# Designing a minibinder against a Staphylococcus aldo/keto reductase

Target sequence: MEVKTFYNGNTMPQIGLGTFRVENDEDCMESVKYAIEQGYRSIDTAKVYGNEEQVGAGIRAGLESTGIAREDLFITSKLYFEDFGRDNVAAAYEASLSRLGLKYLDLYLVHWPGTNEAVMVDTWKGMEAVYINKIVKKIG

Starting binder: QDFSSFYFFALLIGERDGRVAALSAPKSKEEPYDLFLQFAEDNNLDVEVETDGDYRTYIAERR

In silico complex, binder last:
């Protein structure tokens, strides 16, 4: 597993665990759990990594083992290009939450490597819908 | 490597420090920035701008 830090000028933790190329298996779960036990507070995954179920299990086990709150962790996942498009993003977000076993992500992002600007604009509209839905849930 | 069409979108759903979204795109692309600014205006968010070479990053924050 790779340690990766990302930062955008907020209080986000500086040291995190990246799960790129980590299999969706018990070793993944145990590694995520161990990282949390060692003080890592930021966990980075993505739909395309194919490991969200075991990353989620590791998060859950780490929270239980350490007694810290979910709010003490910063969890990132990412939209996959097959789920680009205005009408697809919210479903992809909820599917990632379901695989992870989480009620929310701290960061949901698109890392676009392609050349189709119109698809990216349309996908951005889907990201906006995810944000707006979060606001509605908070008000209620 | 060719990053001329490369976009980086981030949505900060956890609301830490009032930040809710970010966009990074090439300076030469106006449409993503226009859409991001409209999103920010519609949701009463302030936008900070950072420049890094040929890219510009917008960060939307609660007022």

All structures here are predictions, and every change in binding is a computational model's judgement of them, not a measurement.

## 1. Pro32→Leu

The binder swap Pro32→Leu is superior by the score and becomes the current lead. The starting design has no reliable placement on the target, whereas Leu32, in the binder's helix, rests against target Met120 and Val121 and hydrogen-bonds through its backbone to Glu117. Leucine plausibly helps by supplying both a larger nonpolar side chain and the backbone NH that proline lacks.

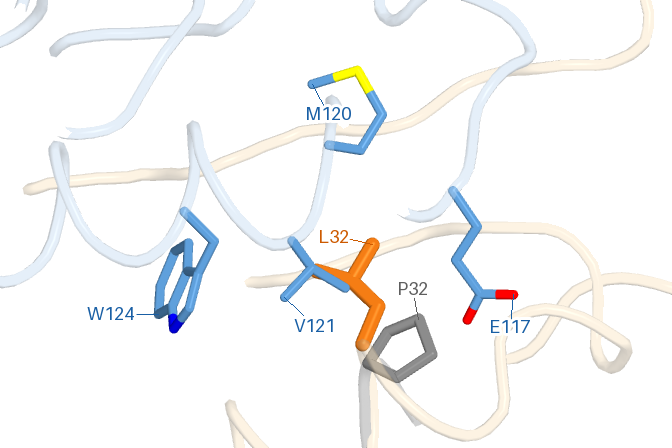
Pro32→Leu, with the old side chain gray, the new one orange, and target Glu117, Met120, Val121 and Trp124 blue. In every panel, a dashed line is a polar contact in that particular model; the description keeps to bonds found in a majority of the models.

## 2. Phe6→Leu, Phe8→Leu, Arg16→Glu, Leu35→Phe

Together these swaps are far inferior to the current lead, and the binder no longer docks convincingly. Beforehand, loop residue Arg16 hydrogen-bonds to the backbone of target Glu71, Leu35 lies against target Val121 and Lys125, and both phenylalanines make only glancing contact. No single swap can be blamed.

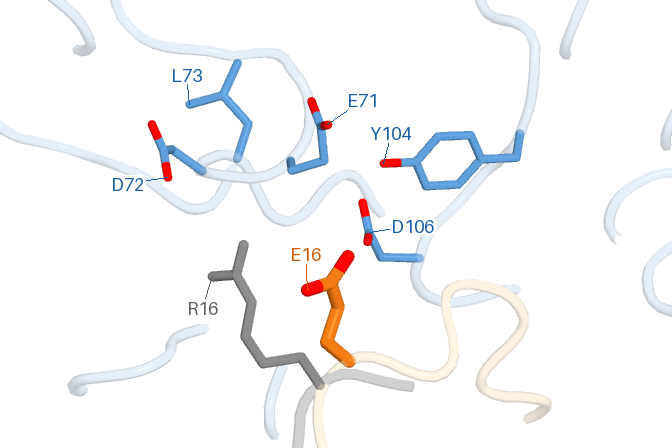
Arg16→Glu near target Glu71, Asp72 and Asp106.

## 3. Phe8→Pro, Glu31→Lys

This pair is inferior by the score, leaving the placement uncertain. In the current lead, binder Glu31 makes a backbone hydrogen bond to target Glu117 despite their like charges, and Phe8 grazes target Val110. Lysine should ease that repulsion, so proline distorting the first strand is the likelier cause.

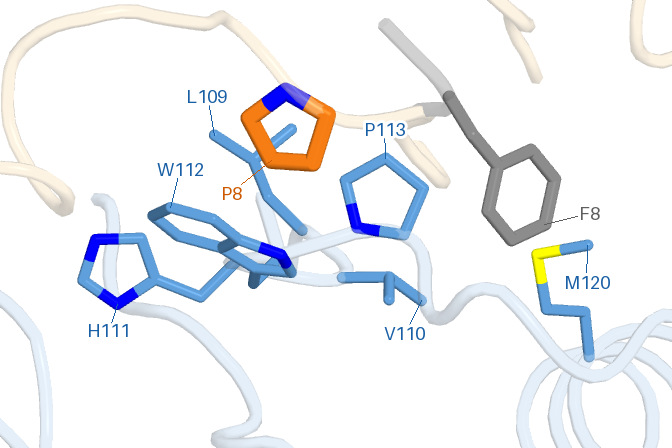
Phe8→Pro beside target Leu109, Val110 and His111.

## 4. Phe8→Asn, Leu12→Gly, Arg16→Glu, Glu30→Asp

The combination proves inferior, with no dependable docking. Binder Phe8, Leu12 and Glu30 touch the target only lightly before the change. Glycine may loosen the loop, and reversing the charge of Arg16 near target Glu71 may introduce repulsion.

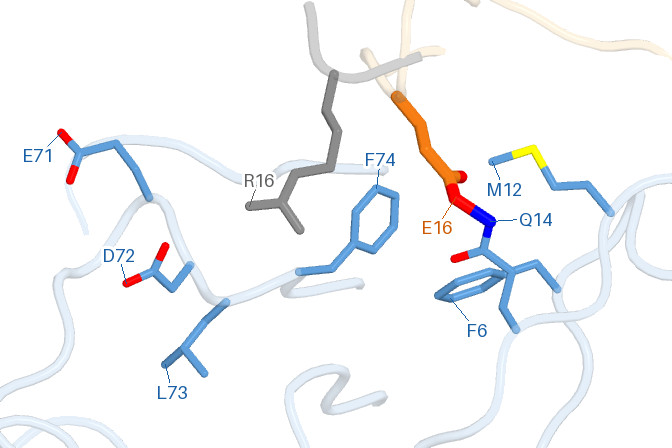
Arg16→Glu with target Glu71, Leu73 and Phe74.

## 5. Phe9→Trp, Glu15→Asp, Phe39→Glu

By the score, this variant is far inferior, and its position is unresolved. Helix residue Phe39 normally lies against target Trp124, Glu128 and Tyr131, an aromatic and acidic patch that probably suits glutamate poorly. Shortening Glu15, which pairs with target Lys138, or enlarging Phe9 beside target Leu109 and Val110 could also contribute.

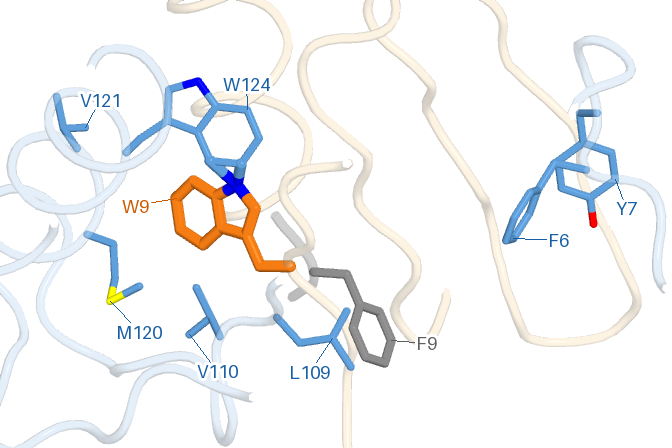
Phe9→Trp among target Leu109, Val110, Met120 and Trp124.

## 6. Asp2→Pro, Leu11→Met, Leu32→Tyr, Thr57→Ile

These swaps leave the score about level and are not kept. Where binder Leu11 makes slight contact, Met11 pairs backbones with target Tyr108 and meets Trp124, Met127 and Tyr131. Binder Lys29 gains a salt bridge to target Glu117, but positions 31 and 32 lose their backbone bonds to it, so gains and losses may cancel.

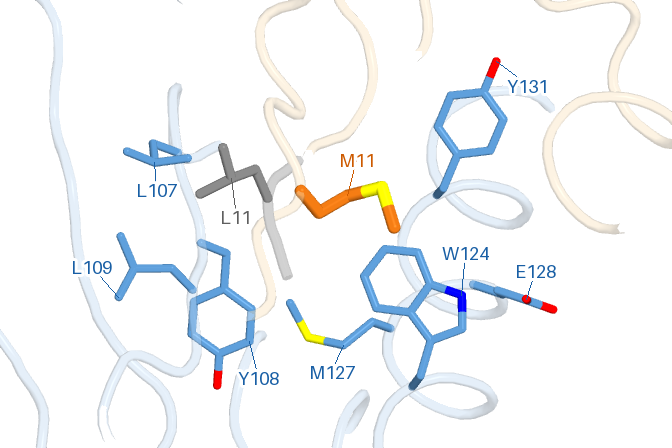
Leu11→Met with target Tyr108, Trp124, Met127 and Tyr131.

## 7. Val20→Ile

Val20→Ile, in the binder's second strand, is inferior by the score. Both side chains rest on target Tyr131, so the contacts do not explain the decline.

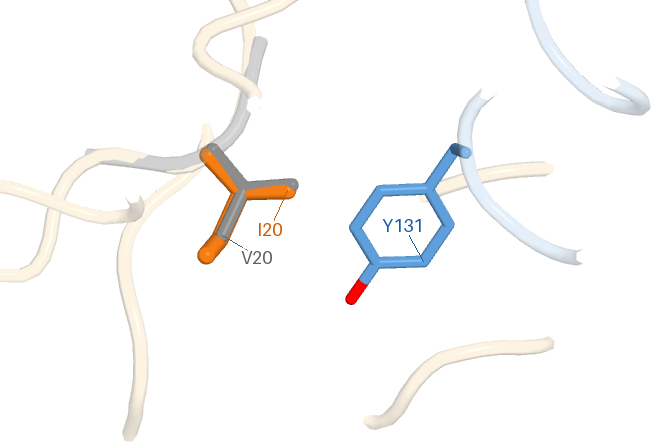
Val20→Ile beside target Tyr131.

## 8. Val20→Ser

Serine at the same position is far inferior. Valine's contact with target Tyr131 gives way to an unsettled complex. Taken with the isoleucine result, this suggests that the site prefers a compact, nonpolar side chain.

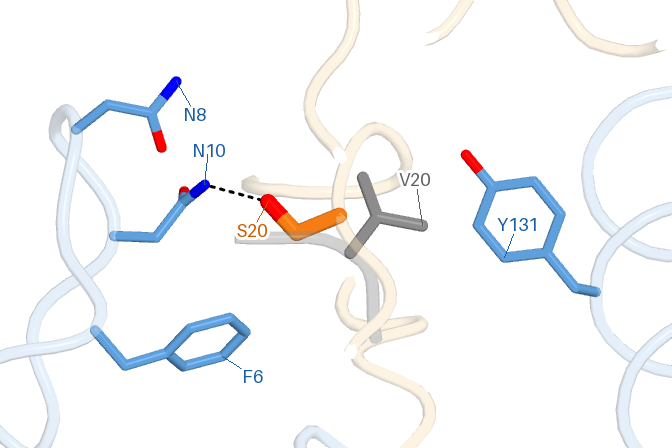
Val20→Ser with target Phe6, Asn8, Asn10 and Tyr131.

## 9. Phe9→Ile, Ser24→Arg

This pair is superior by the score, and both swaps enter the current lead. Binder Phe9 only brushes target Leu109 and Val110, but Ile9 pairs backbones with Val110 and nestles among Val110, Met120, Trp124 and Met127. Position 24 has no lasting contact before or after. Isoleucine, whose β-branched shape favors strands, is thus the likelier contributor, though it is not tested alone.

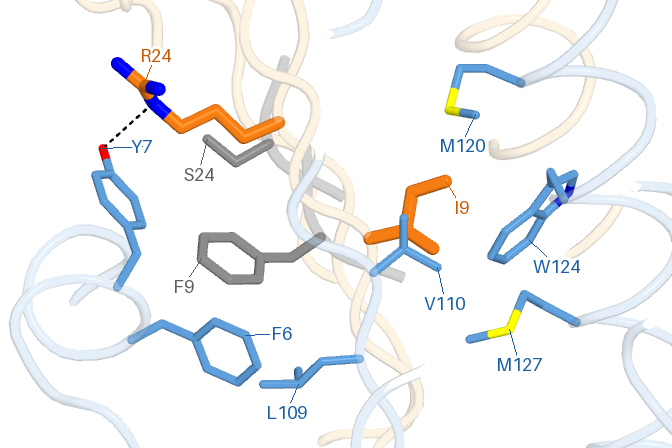
Phe9→Ile and Ser24→Arg with target Val110, Met120, Trp124 and Met127.

## 10. Glu48→Lys

The score is essentially unchanged by Glu48→Lys, and the current lead stands. Neither side chain at this third-strand position engages the target steadily, which may explain why charge reversal is tolerated.

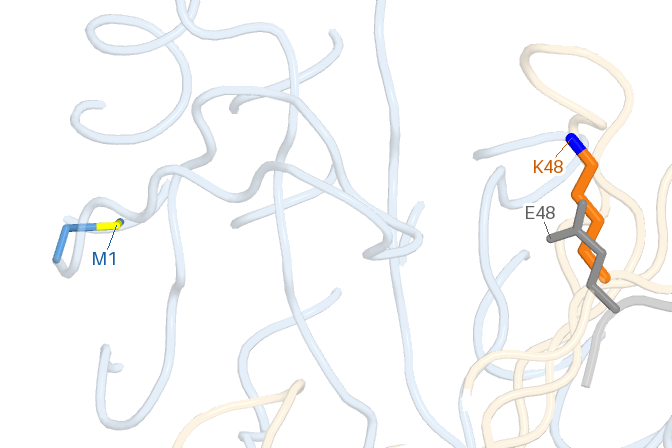
Glu48→Lys with target Met1.

## 11. Phe6→Leu, Arg16→Glu, Lys29→Arg

These swaps are far inferior and leave no trustworthy complex. In the current lead, binder Arg16 forms a salt bridge with target Asp106, bonds to the backbones of Glu71 and Leu73, and leans on Phe74. Glutamate cannot donate those hydrogen bonds and would repel Asp106. It is a reasonable suspect, although binder Phe6 and Lys29 also touch the target.

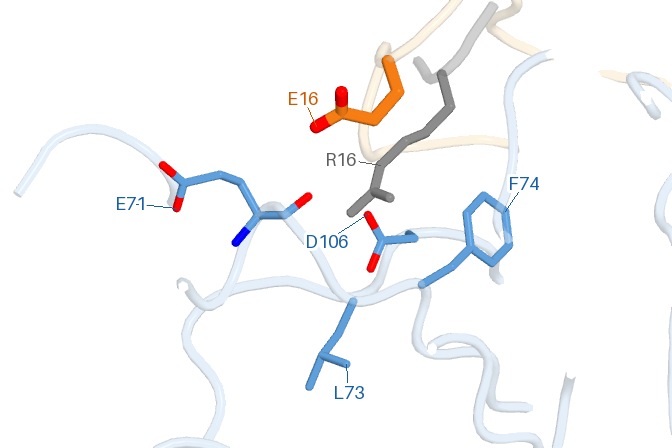
Arg16→Glu with target Glu71, Leu73, Phe74 and Asp106.

## 12. Leu12→Ile, Arg24→Ile, Leu35→Phe

The score rates this set far inferior, and docking becomes unreliable. Binder Leu12 previously meets target Phe6 and Leu107, Arg24 has no steady partner, and Leu35 sits against target Val121, Trp124 and Lys125. Phenylalanine may crowd that target helix, but its effect is not isolated.

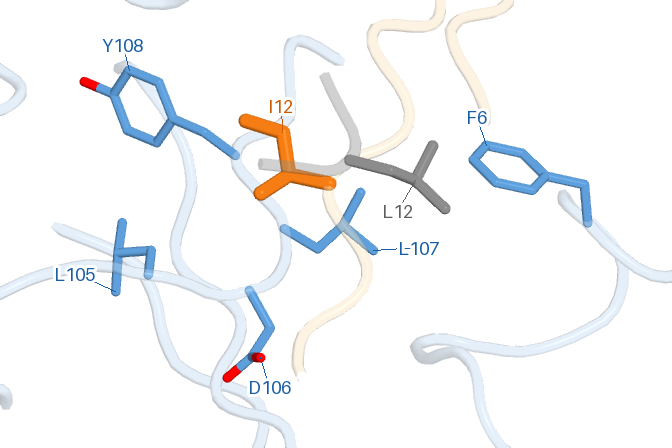
Leu12→Ile near target Phe6 and Leu107, with the variant laid onto the earlier design's pose.

## 13. Phe6→Arg

Binder Phe6→Arg scores on a par with the current lead and is not adopted. Arginine gives up the ring's contacts with target His111, Trp112 and Pro113. New contacts may compensate: binder Tyr7 meets Pro113, and binder Lys29 bonds to the backbone of target Thr115.

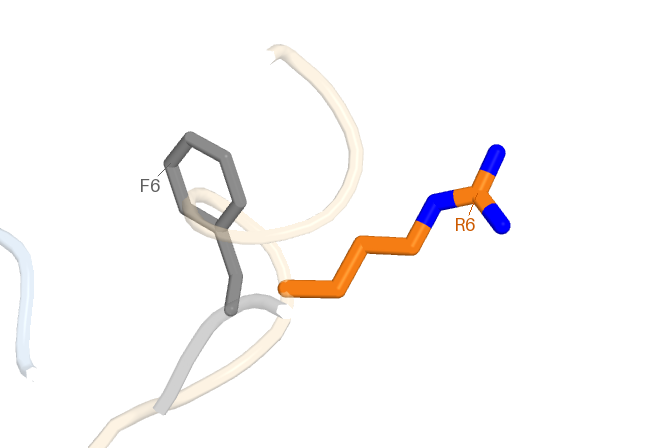
Phe6→Arg, with the old binder laid onto the new pose and no target residue near enough to draw.

## 14. Leu35→Ala

Leu35→Ala is superior by the score and is carried forward. Alanine only skims target Val121, Trp124 and Lys125, where leucine presses against them. Elsewhere, binder Ile13 gains contact with target Leu105, while binder Tyr7 loses its backbone bond to target Trp112. Less bulk between the helices may let the whole binder settle more favorably.

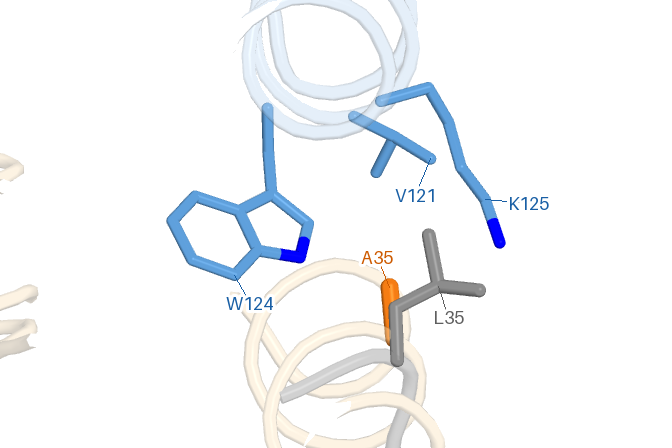
Leu35→Ala facing target Val121, Trp124 and Lys125.

## 15. Ser5→Asn, Leu12→Phe, Lys29→Ala

With these swaps the design is superior and becomes the current lead. Binder Ser5 scarcely reaches target His111, whereas Asn5 pairs backbones with target Gly114, and binder Tyr7 regains its bond to target Trp112. Phe12 keeps leucine's contact with target Leu107, while Ala29 forfeits the bond to target Thr115. Longer strand pairing may explain the gain, but credit belongs to the group.

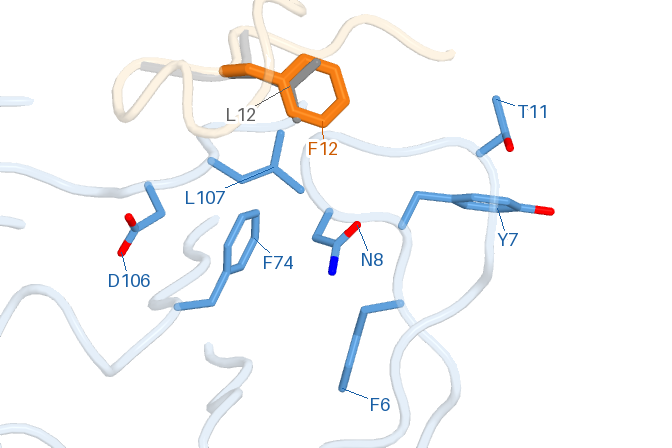
Leu12→Phe near target Phe6, Tyr7 and Leu107.

## 16. Phe6→Trp

Binder Phe6→Trp roughly ties with the current lead, so phenylalanine stays. Either ring lies against target His111, Trp112 and Pro113, and the larger one finds no new partner.

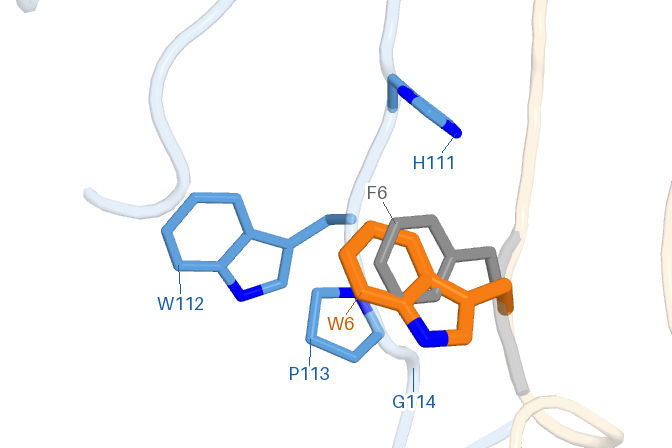
Phe6→Trp beside target His111, Trp112 and Pro113.

## 17. Phe8→Glu, Ile13→Pro, Gly14→Ala, Glu31→Lys

By the score this combination is superior, and all its swaps are kept. Binder Glu8 exchanges contact with target Leu109 for target Phe6 and adds a hydrogen bond to His111. Pro13 still rests on target Tyr93 and Leu105, and Ala14 meets target Tyr104 and Asp106, though both positions lose backbone bonds to Asp106. Lys31 retains the backbone bond to target Glu117 without the like-charge clash. Better charge matching and a stiffer loop may both help.

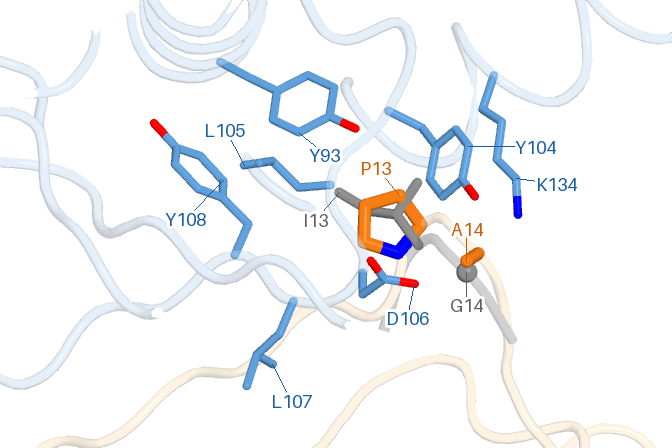
Ile13→Pro and Gly14→Ala with target Tyr93, Tyr104, Leu105 and Asp106.

## What the target favors

The best design comes from trial 17 and is far superior to the start by the score, with a confidently predicted interface.

Final binder: QDFSNFYEIALFPAERDGRVAALRAPKSAEKLYDAFLQFAEDNNLDVEVETDGDYRTYIAERR

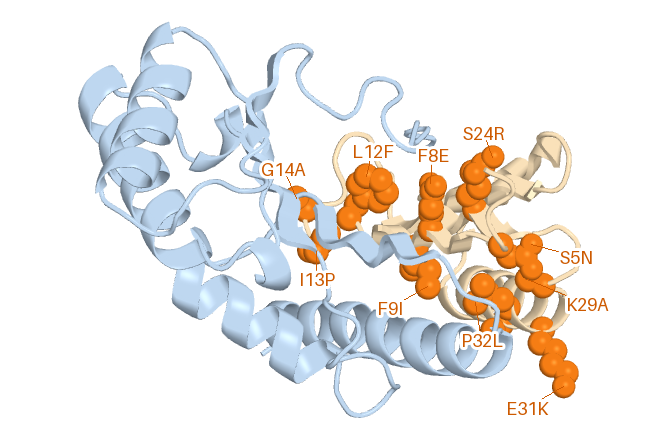
The final complex, with the target pale blue, the binder pale orange and side chains that differ from the start as orange spheres.

The predictions favor a binder whose backbone at positions 5, 7, 9 and 11 pairs with target Gly114, Trp112, Val110 and Tyr108. Aliphatic side chains at 9 and 11 reach the target helix around Trp124 and Met127. Hydrophobic Leu32, aromatic Phe39 and compact Val20 cover more of that helix, while position 35 does best small. Among charged residues, the model favors keeping Arg16 beside target Asp106 and accepts Lys31 near target Glu117. Binder positions 6 and 48 tolerate substantial change.

The predictions argue against making Val20 larger or polar. Less certainly, because these swaps appear only in groups, they also disfavor glutamate at binder position 16 or 39, phenylalanine at 35, and proline within the pairing strand.